Researcher: The target is a DUF6362 domain-containing protein from Rhodobacterales, possibly just one domain of it, and the binder is a nanobody.

Target sequence: MTDWTPDLVEERLAEAAFVLKRLPEPRRQGYFSTWPEMVYSFADKVGQEPRPMRVLPSPLAISRMEETLTWTACLEPIDGKIVWMKAHGERWKEICWAVGLQRSAAHQHWQFGISVIALTLNRRRFNRNMSKRRVIELAAGA

Starting nanobody: QVQLQESGGGLVQAGGSLRLSCAASGNIKGLYPVGWYRQAPGKEREFVAAILSRDRTDYADSVKGRFTISRDNAKNTVYLQMNSLKPEDTAVYYCASGGERYWGQGTQVTVSS

Predicted structure:
């Protein structure tokens, strides 16, 4: 069983965002048609990319991206949006503006989101009434 | 803000080898994925290879089996080992990070026949 850390989760999310932005427009739209609402706003921004490279990602890269895209299903909409914007490489200024939060709050939501994903992937139990700080500490192995 | 500096380009004969380096500095948190791209005169910039995560790489079909991307985390440097070079590989090579938000200045690779 893989021991997922928040850092490994972050790396895979960034990988997925990178692969997604390199897909042709029709294929990207296919992924967004069944996704949670917060992913639609991310998809709109991705669709405004500069002219893409002509070389498609490998089948394995696409398969890993598809797996990773399911991970945010366990998150509240605001946490999922922050996690995906960060994975896409958005600056904290842009993220804060998009979700209406101060930097410290947005950063905590982000840490919480990746921590929840890590705990879920490790099949570790946690109390959903725990504070965000406690969940973050648990995911870091404290 | 990530700063990227390519090096290792030059003139090489067909069939030869060259290793490019992409050294990263500044705020390197979230440096990966890192990709290599190239642009030949009169052509659009094209994807060459990327290191997507600790254990995942991706390559353009035209370079598979000849090029290898790797990283040295201690030096915050990504390498592109280019073997069995062909004249068609002649281009300016760029590295990019942060979802292609940060680019180096490029390094020229020239493969003579």
């Amino acid at each position: 069983m893989t021991d997922w850390t928040p850092d490994l989760v972050e790396e895979r999310l960034a990988e997925a965002a990178f692969v997604l932005k390199r897909l042709p427009e029709p294929r990207r739209q296919g992924y967004f048609s069944t996704w949670p609402e917060m992913v639609y706003s991310f998809a709109d921004k991705v669709g405004q990319e500069p002219r893409p490279m002509r070389v498609l990602p490998s089948p394995l890269a696409i398969s890993r991206m598809e797996e990773t895209l399911t991970w945010t299903a366990c998150l509240e909409p605001i946490d999922g949006k922050i996690v995906w914007m960060k994975a896409h490489g958005e600056r904290w200024k842009e993220i804060c503006w998009a979700v209406g939060l101060q930097r410290s709050a947005a950063h905590q939501h982000w840490q919480f989101g990746i921590s929840v994903i890590a705990l879920t992937l490790n099949r570790r139990r946690f109390n959903r009434n725990m504070s965000k700080r406690r969940v973050i500490e648990l995911a870091a192995g404290a | 803000q990530v700063q990227l500096q390519e090096s290792g380009g030059g003139l090489v004969q067909a069939g030869g080898s060259l290793r490019l380096s992409c050294a990263a500095s500044g705020n390197i948190k979230g440096l990966y994925p890192v990709g290599w791209y190239r642009q030949a005169p009169g052509k659009e910039r094209e994807f060459v290879a990327a290191i997507l995560s600790r254990d995942r790489t991706d390559y353009a079909d035209s370079v598979k089996g000849r090029f290898t991307i790797s990283r040295d985390n201690a030096k915050n440097t990504v390498y592109l080992q280019m073997n069995s070079l062909k004249p068609e590989d002649t281009a300016v090579y760029y590295c990019a990070s942060g979802g292609e938000r940060y680019w180096g200045q490029g390094t020229q690779v020239t493969v003579s026949s």

Where is the site?

Modeller: It spans the target's helical stretch from Leu8 to Arg22, the region from Pro52 to Arg64, and Ala87 to Arg91. Both chains are numbered sequentially, with no antibody scheme. Every structure and effect on binding here is a computed prediction, not a measurement.

Researcher: Take L52F/D58E. In the binder's CDR2, Leu52 rests against the target's Glu15 and Phe18, and Asp58 hydrogen-bonds to target Ser58.

Modeller: It ranks worse than the start, with no reliable placement on the target. A ring may crowd the space leucine fills, but either edit could be responsible.

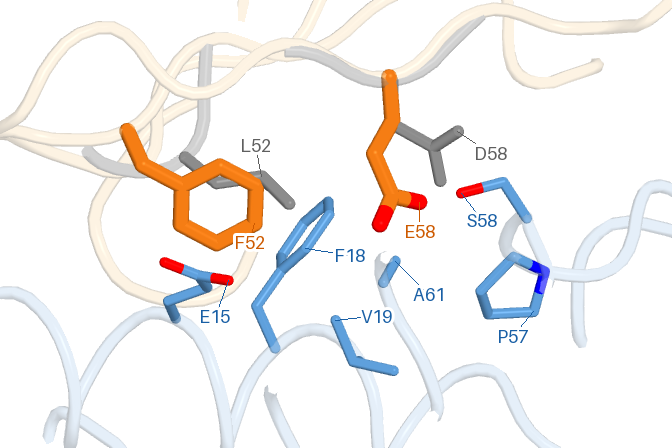
L52F/D58E laid onto the earlier pose near target Glu15, Phe18 and Ser58, with old side chains gray, new ones orange and target residues blue. Only one of the repeated predictions is pictured each time, with dashes for its possible hydrogen bonds; only those that persist from model to model count as bonds in the text.

Researcher: What about R54H/R101W? Binder Arg54 forms a salt bridge with target Glu11, while Arg101 in CDR3 contacts target Gly89 and Arg91.

Modeller: This also ranks worse, and its pose is uncertain. Histidine is shorter than arginine and mostly neutral, so it probably gives up the salt bridge.

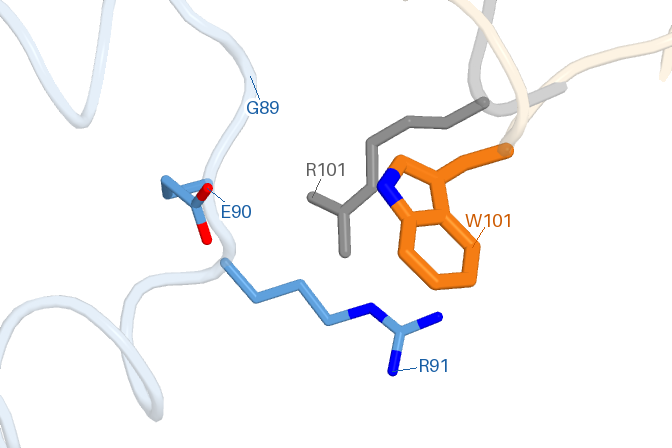
R101W laid onto the earlier pose beside target Gly89, Glu90 and Arg91.

Researcher: And Y32H/S53A? Tyr32 in CDR1 only grazes target Ala14, and binder Ser53 hydrogen-bonds to target Glu15 and Arg64.

Modeller: The pair ranks worse, without a dependable pose. Alanine has no hydroxyl to make those bonds, which may matter.

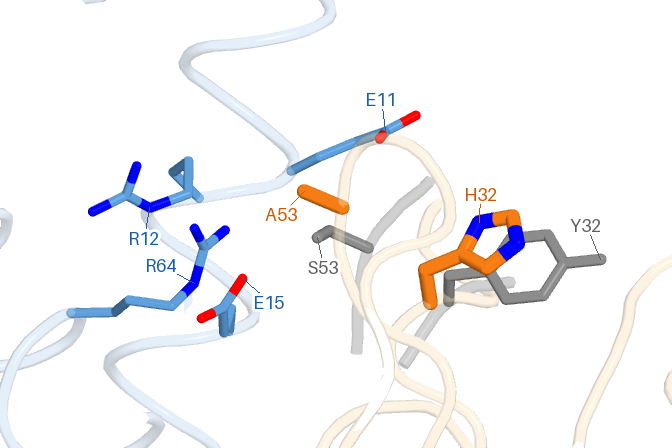
Y32H/S53A near target Glu11, Glu15 and Arg64.

Researcher: In R56I/E100G, binder Arg56 starts against target Leu60 and Arg64, close to a like charge, and Glu100 against target Phe18.

Modeller: The ranking is worse, and no clear pose emerges. Isoleucine should relieve the repulsion, but glycine removes a side chain from Phe18 and may loosen CDR3.

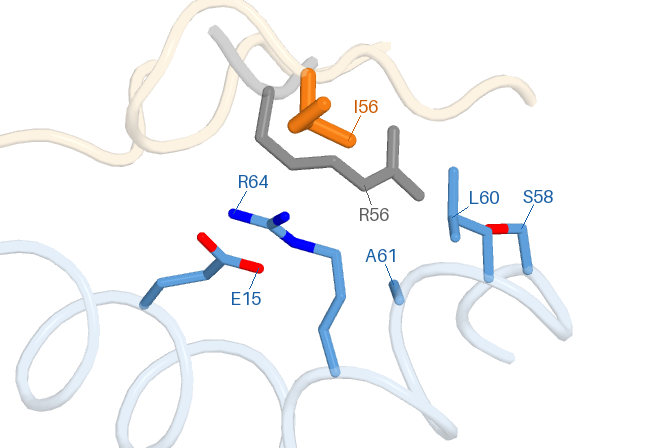
R56I near target Glu15, Leu60 and Arg64.

Researcher: How does R54I/G99A fare? Binder Arg54 pairs with target Glu11, and Gly99 makes a backbone hydrogen bond to target Lys21.

Modeller: Worse than the start, with the placement unresolved. Isoleucine cannot pair with glutamate, so the lost charge is again a suspect.

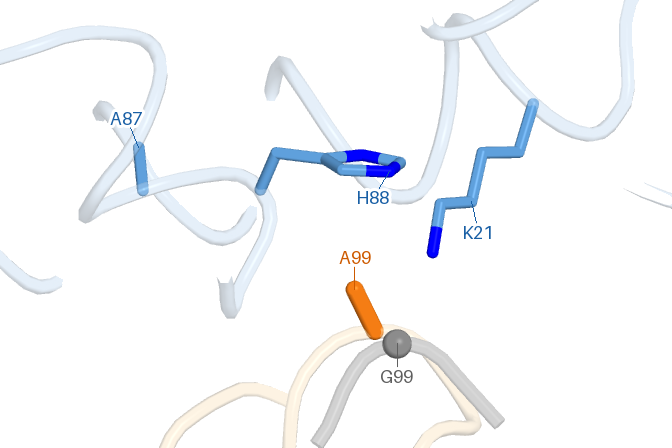
G99A beside target Lys21, Ala87 and His88.

Researcher: Consider L52Y/R101D. Binder Leu52 touches target Glu15 and Phe18, and Arg101 lies near the like-charged target Arg91.

Modeller: It ranks worse and finds no convincing pose. Aspartate might complement Arg91, but any benefit may be outweighed by another bulky ring at 52.

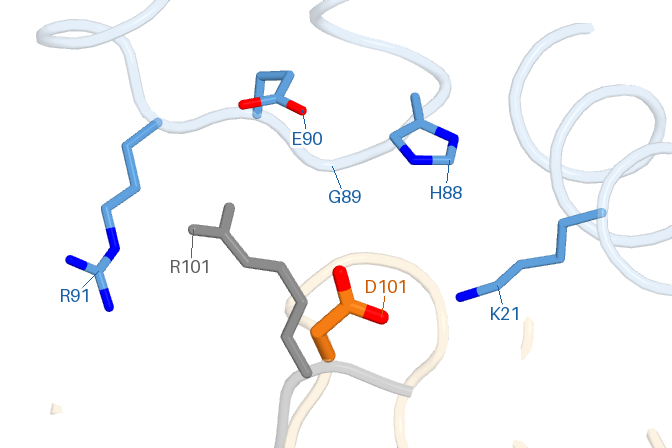
R101D laid onto the earlier pose near target Gly89, Glu90 and Arg91.

Researcher: What of P33G/L52F? Binder Pro33 sits against target Ala14 and Phe18, and Leu52 shares that Phe18.

Modeller: This design ranks worse, with no trustworthy pose. Both edits alter the nonpolar surface around Phe18, and glycine also gives up proline's rigidity.

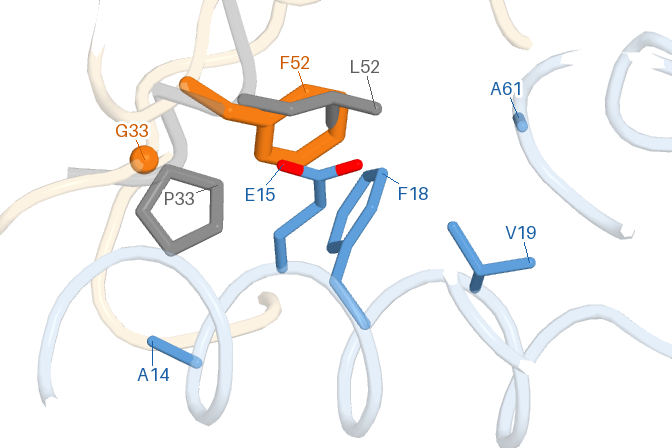
P33G/L52F laid onto the earlier pose around target Ala14, Glu15 and Phe18.

Researcher: And P33T/S53N? These replace the binder's proline on target Ala14 and Phe18, and its serine bonded to target Glu15 and Arg64.

Modeller: They rank worse, and the pose is doubtful. Threonine brings a polar group to a nonpolar patch, while asparagine may be too long for serine's bonds.

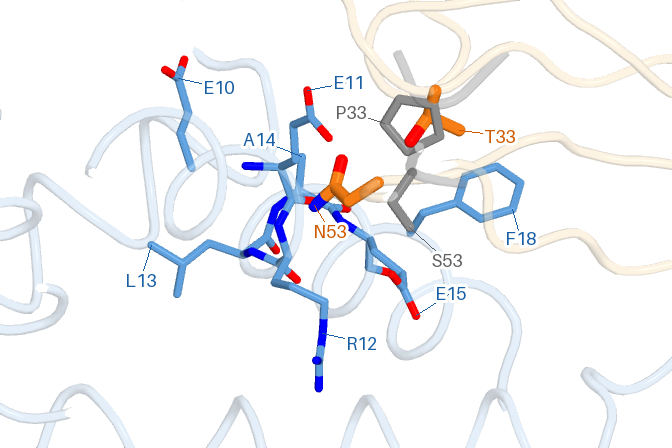
P33T/S53N laid onto the earlier pose near target Ala14, Glu15 and Phe18.

Researcher: Take R56V/G99N. Binder Arg56 lies against target Leu60 and Arg64, and Gly99 reaches target Lys21 through its backbone.

Modeller: This ranks better and becomes the best design so far. Val56 keeps both contacts without the repulsion. Asn99 meets target Phe18 and His88 and hydrogen-bonds to the backbone of Ala87. Binder Lys29 also gains a salt bridge with target Asp7. Removing a like charge and filling space beside glycine could both help.

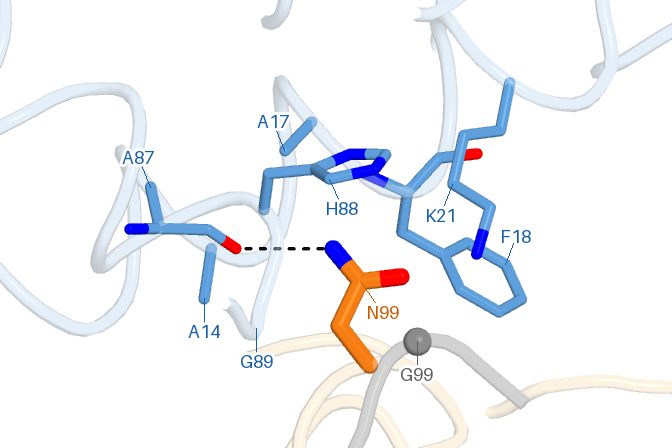
G99N among target Phe18, Lys21, Ala87 and His88.

Researcher: On that background, what about G30S/R101A? Binder Gly30 has no steady target contact, and Arg101 now only brushes target Gly89, Glu90 and Arg91.

Modeller: It ranks far worse, with no reliable pose. Such faint contacts don't explain the drop.

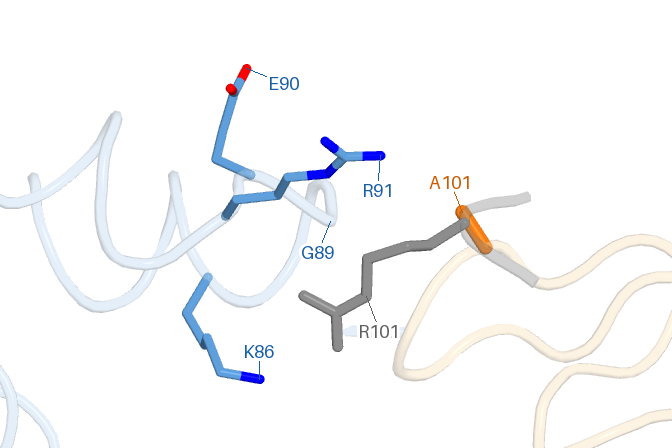
R101A laid onto the earlier pose near target Gly89, Glu90 and Arg91.

Researcher: And G30S/D58E? Binder Gly30 makes no lasting contact, while Asp58 touches target Pro57 and Ser58 and bonds to the latter's backbone.

Modeller: That ranks better, and both edits join the best design so far. Ser30 makes no steady contact either. Glu58 keeps aspartate's contacts and adds a hydrogen bond to target Ser58, perhaps through its longer reach. Elsewhere, binder Tyr32 and Arg54 gain contacts with target Glu11, and Asp55 pairs with target Arg64. In hindsight, L52F looks the likelier problem in L52F/D58E.

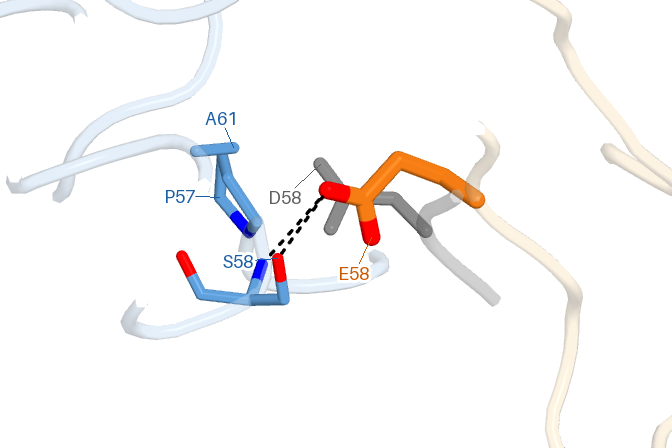
D58E beside target Pro57, Ser58 and Ala61.

Researcher: How about P33I/N99T? Binder Pro33 touches target Ala14 and Phe18, and Asn99 now meets Phe18 and hydrogen-bonds to target Arg22.

Modeller: Far worse than the best design so far. Ile33 adds target Glu15 to its contacts, while Thr99 trades Phe18 and Arg22 for Lys21, His88 and Gly89. Binder Asp55 loses its salt bridge, and Arg101 nears the like-charged target Arg91. The branched side chains may shift the whole fit.

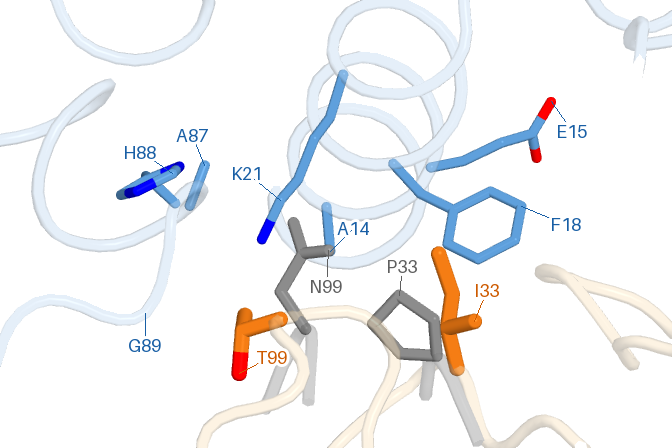
P33I/N99T near target Ala14, Phe18, Lys21 and His88.

Researcher: In Y32N/E100D, binder Tyr32 starts against target Glu11, and Glu100 in a salt bridge with target Arg22.

Modeller: The design ranks far worse. Asp100 keeps the bridge, but Asn32 hardly reaches Glu11. Binder Arg54 and Asp55 lose their salt bridges to target Glu11 and Arg64, so the shorter side chains may unsettle CDR2 indirectly.

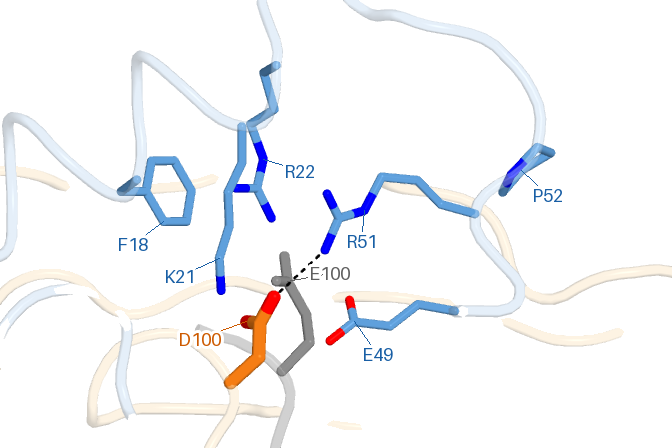
E100D near target Phe18, Lys21 and Arg22.

Researcher: What about S53K/R101S? Binder Ser53 touches target Glu11 and bonds to Glu15. Arg101 now bonds to target His88 and Gly89 and pairs with Glu90.

Modeller: It ranks far worse, with the placement uncertain. Lysine suits nearby glutamates in charge but may not fit serine's space, and Ser101 cannot keep the salt bridge.

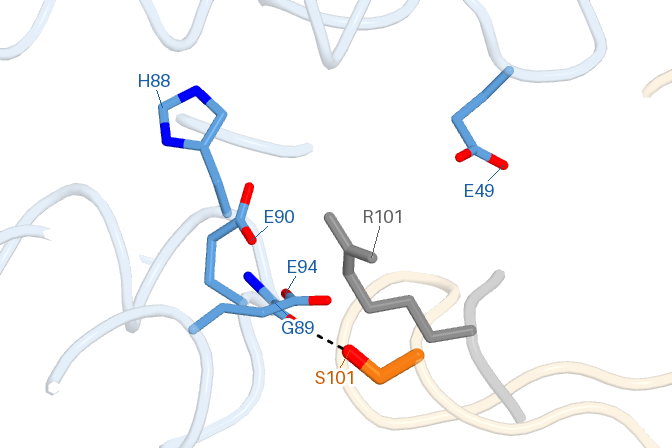
R101S near target His88, Gly89 and Glu90.

Researcher: And E58Y/N99V? Binder Glu58 hydrogen-bonds to target Ser58, and Asn99 contacts target Phe18 and Arg22.

Modeller: The ranking is far worse, and no credible pose appears. Tyrosine replaces a compact carboxylate with a ring, and valine has no side-chain hydrogen bonds, so both polar anchors probably suffer.

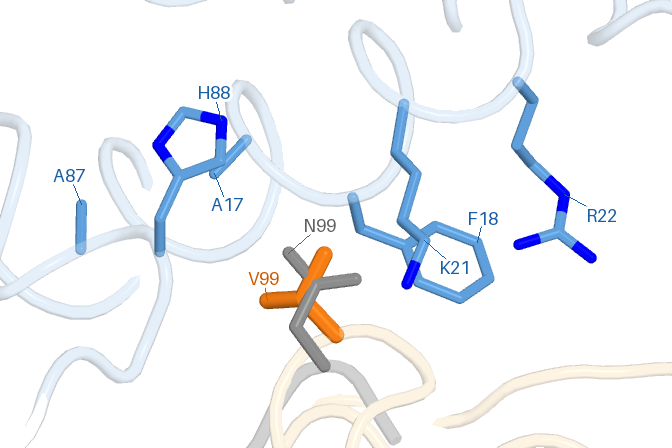
N99V near target Phe18, Arg22 and His88.

Researcher: Consider S53H/E100V. Binder Ser53 bonds to target Glu15, and Glu100 pairs with target Arg22.

Modeller: This ranks far worse too, without a settled pose. Histidine may crowd the helix, and valine removes the charge that complements Arg22.

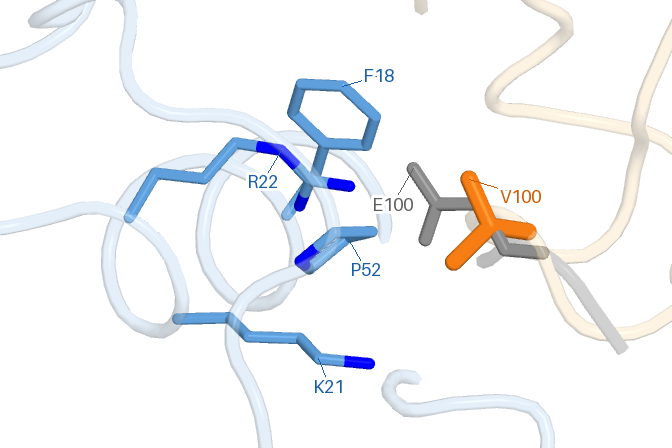
E100V laid onto the earlier pose near target Phe18, Lys21 and Arg22.

Researcher: How does V34I/R101A fare? Binder Val34 has no steady target contact, while Arg101 engages target His88, Gly89 and Glu90.

Modeller: It ranks better and is carried forward. Ile34 stays off the target. Ala101 touches target Gly89 and makes a backbone hydrogen bond to Arg91. Binder Phe47 moves from target Val55 to Phe18, Asp61 takes up Val55, and Asn99 swaps its bond to target Arg22 for the backbone of Ala14. The loops may be reseating. Since R101A ranks far worse in its earlier pairing, any benefit seems to depend on the other edits.

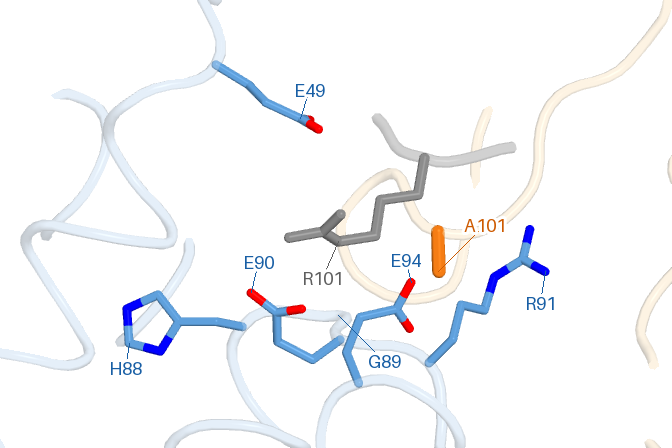
R101A near target Gly89, Glu90 and Arg91.

Researcher: And P33L/V56K? Binder Pro33 rests on target Ala14 and Phe18, and Val56 on target Glu15 and Arg64.

Modeller: Far worse than the best design so far, with no dependable pose. Leucine may disturb proline's close fit, and lysine returns a positive charge beside Arg64.

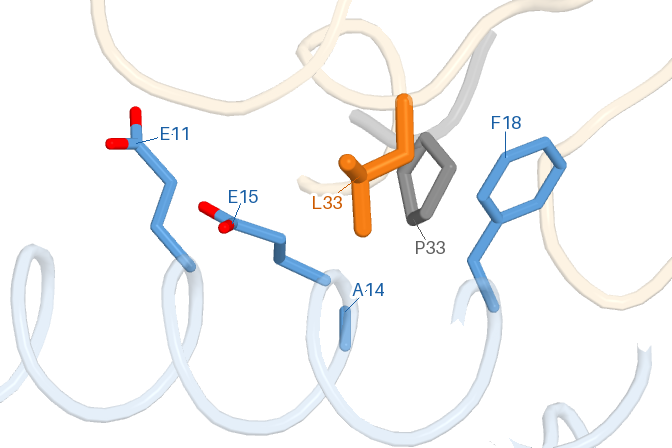
P33L near target Ala14, Glu15 and Phe18.

Researcher: Which design is best overall?

Modeller: The one carrying G30S/V34I/R56V/D58E/G99N/R101A. It ranks far better than the start, though its predicted interface is only moderately confident.

Final nanobody: QVQLQESGGGLVQAGGSLRLSCAASGNIKSLYPIGWYRQAPGKEREFVAAILSRDVTEYADSVKGRFTISRDNAKNTVYLQMNSLKPEDTAVYYCASGNEAYWGQGTQVTVSS

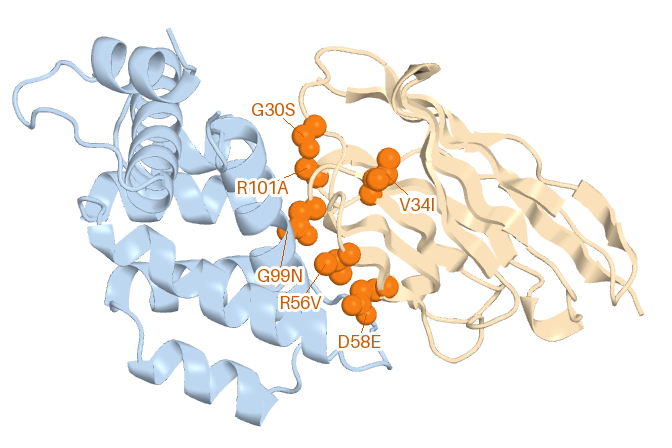
The final complex, with the target pale blue, the binder pale orange and side chains that differ from the start as orange spheres.

Researcher: What does this target want from a binder?

Modeller: The predictions favor a close nonpolar fit around target Phe18, supplied by binder Pro33, Phe47, Ala50 and Leu52. Around that, they favor matched charges: binder Arg54 with target Glu11, Asp55 with target Arg64, and Glu100 with target Lys21 and Arg22. Binder Tyr32 covers target Glu11, small polar Ser53 bonds to target Glu15, and Glu58 bonds to target Ser58. Binder position 56 suits a small neutral side chain, and 99 an amide that can reach the target's backbone. Alanine at 101 fits in the final context.

The predictions argue against replacing binder Pro33, Ser53 or Arg54, and against rings at 52, a positive charge at 56, beta-branching at 99, or a shorter or uncharged residue at 100. Every edit comes paired with another, so these preferences are inferences rather than isolated effects.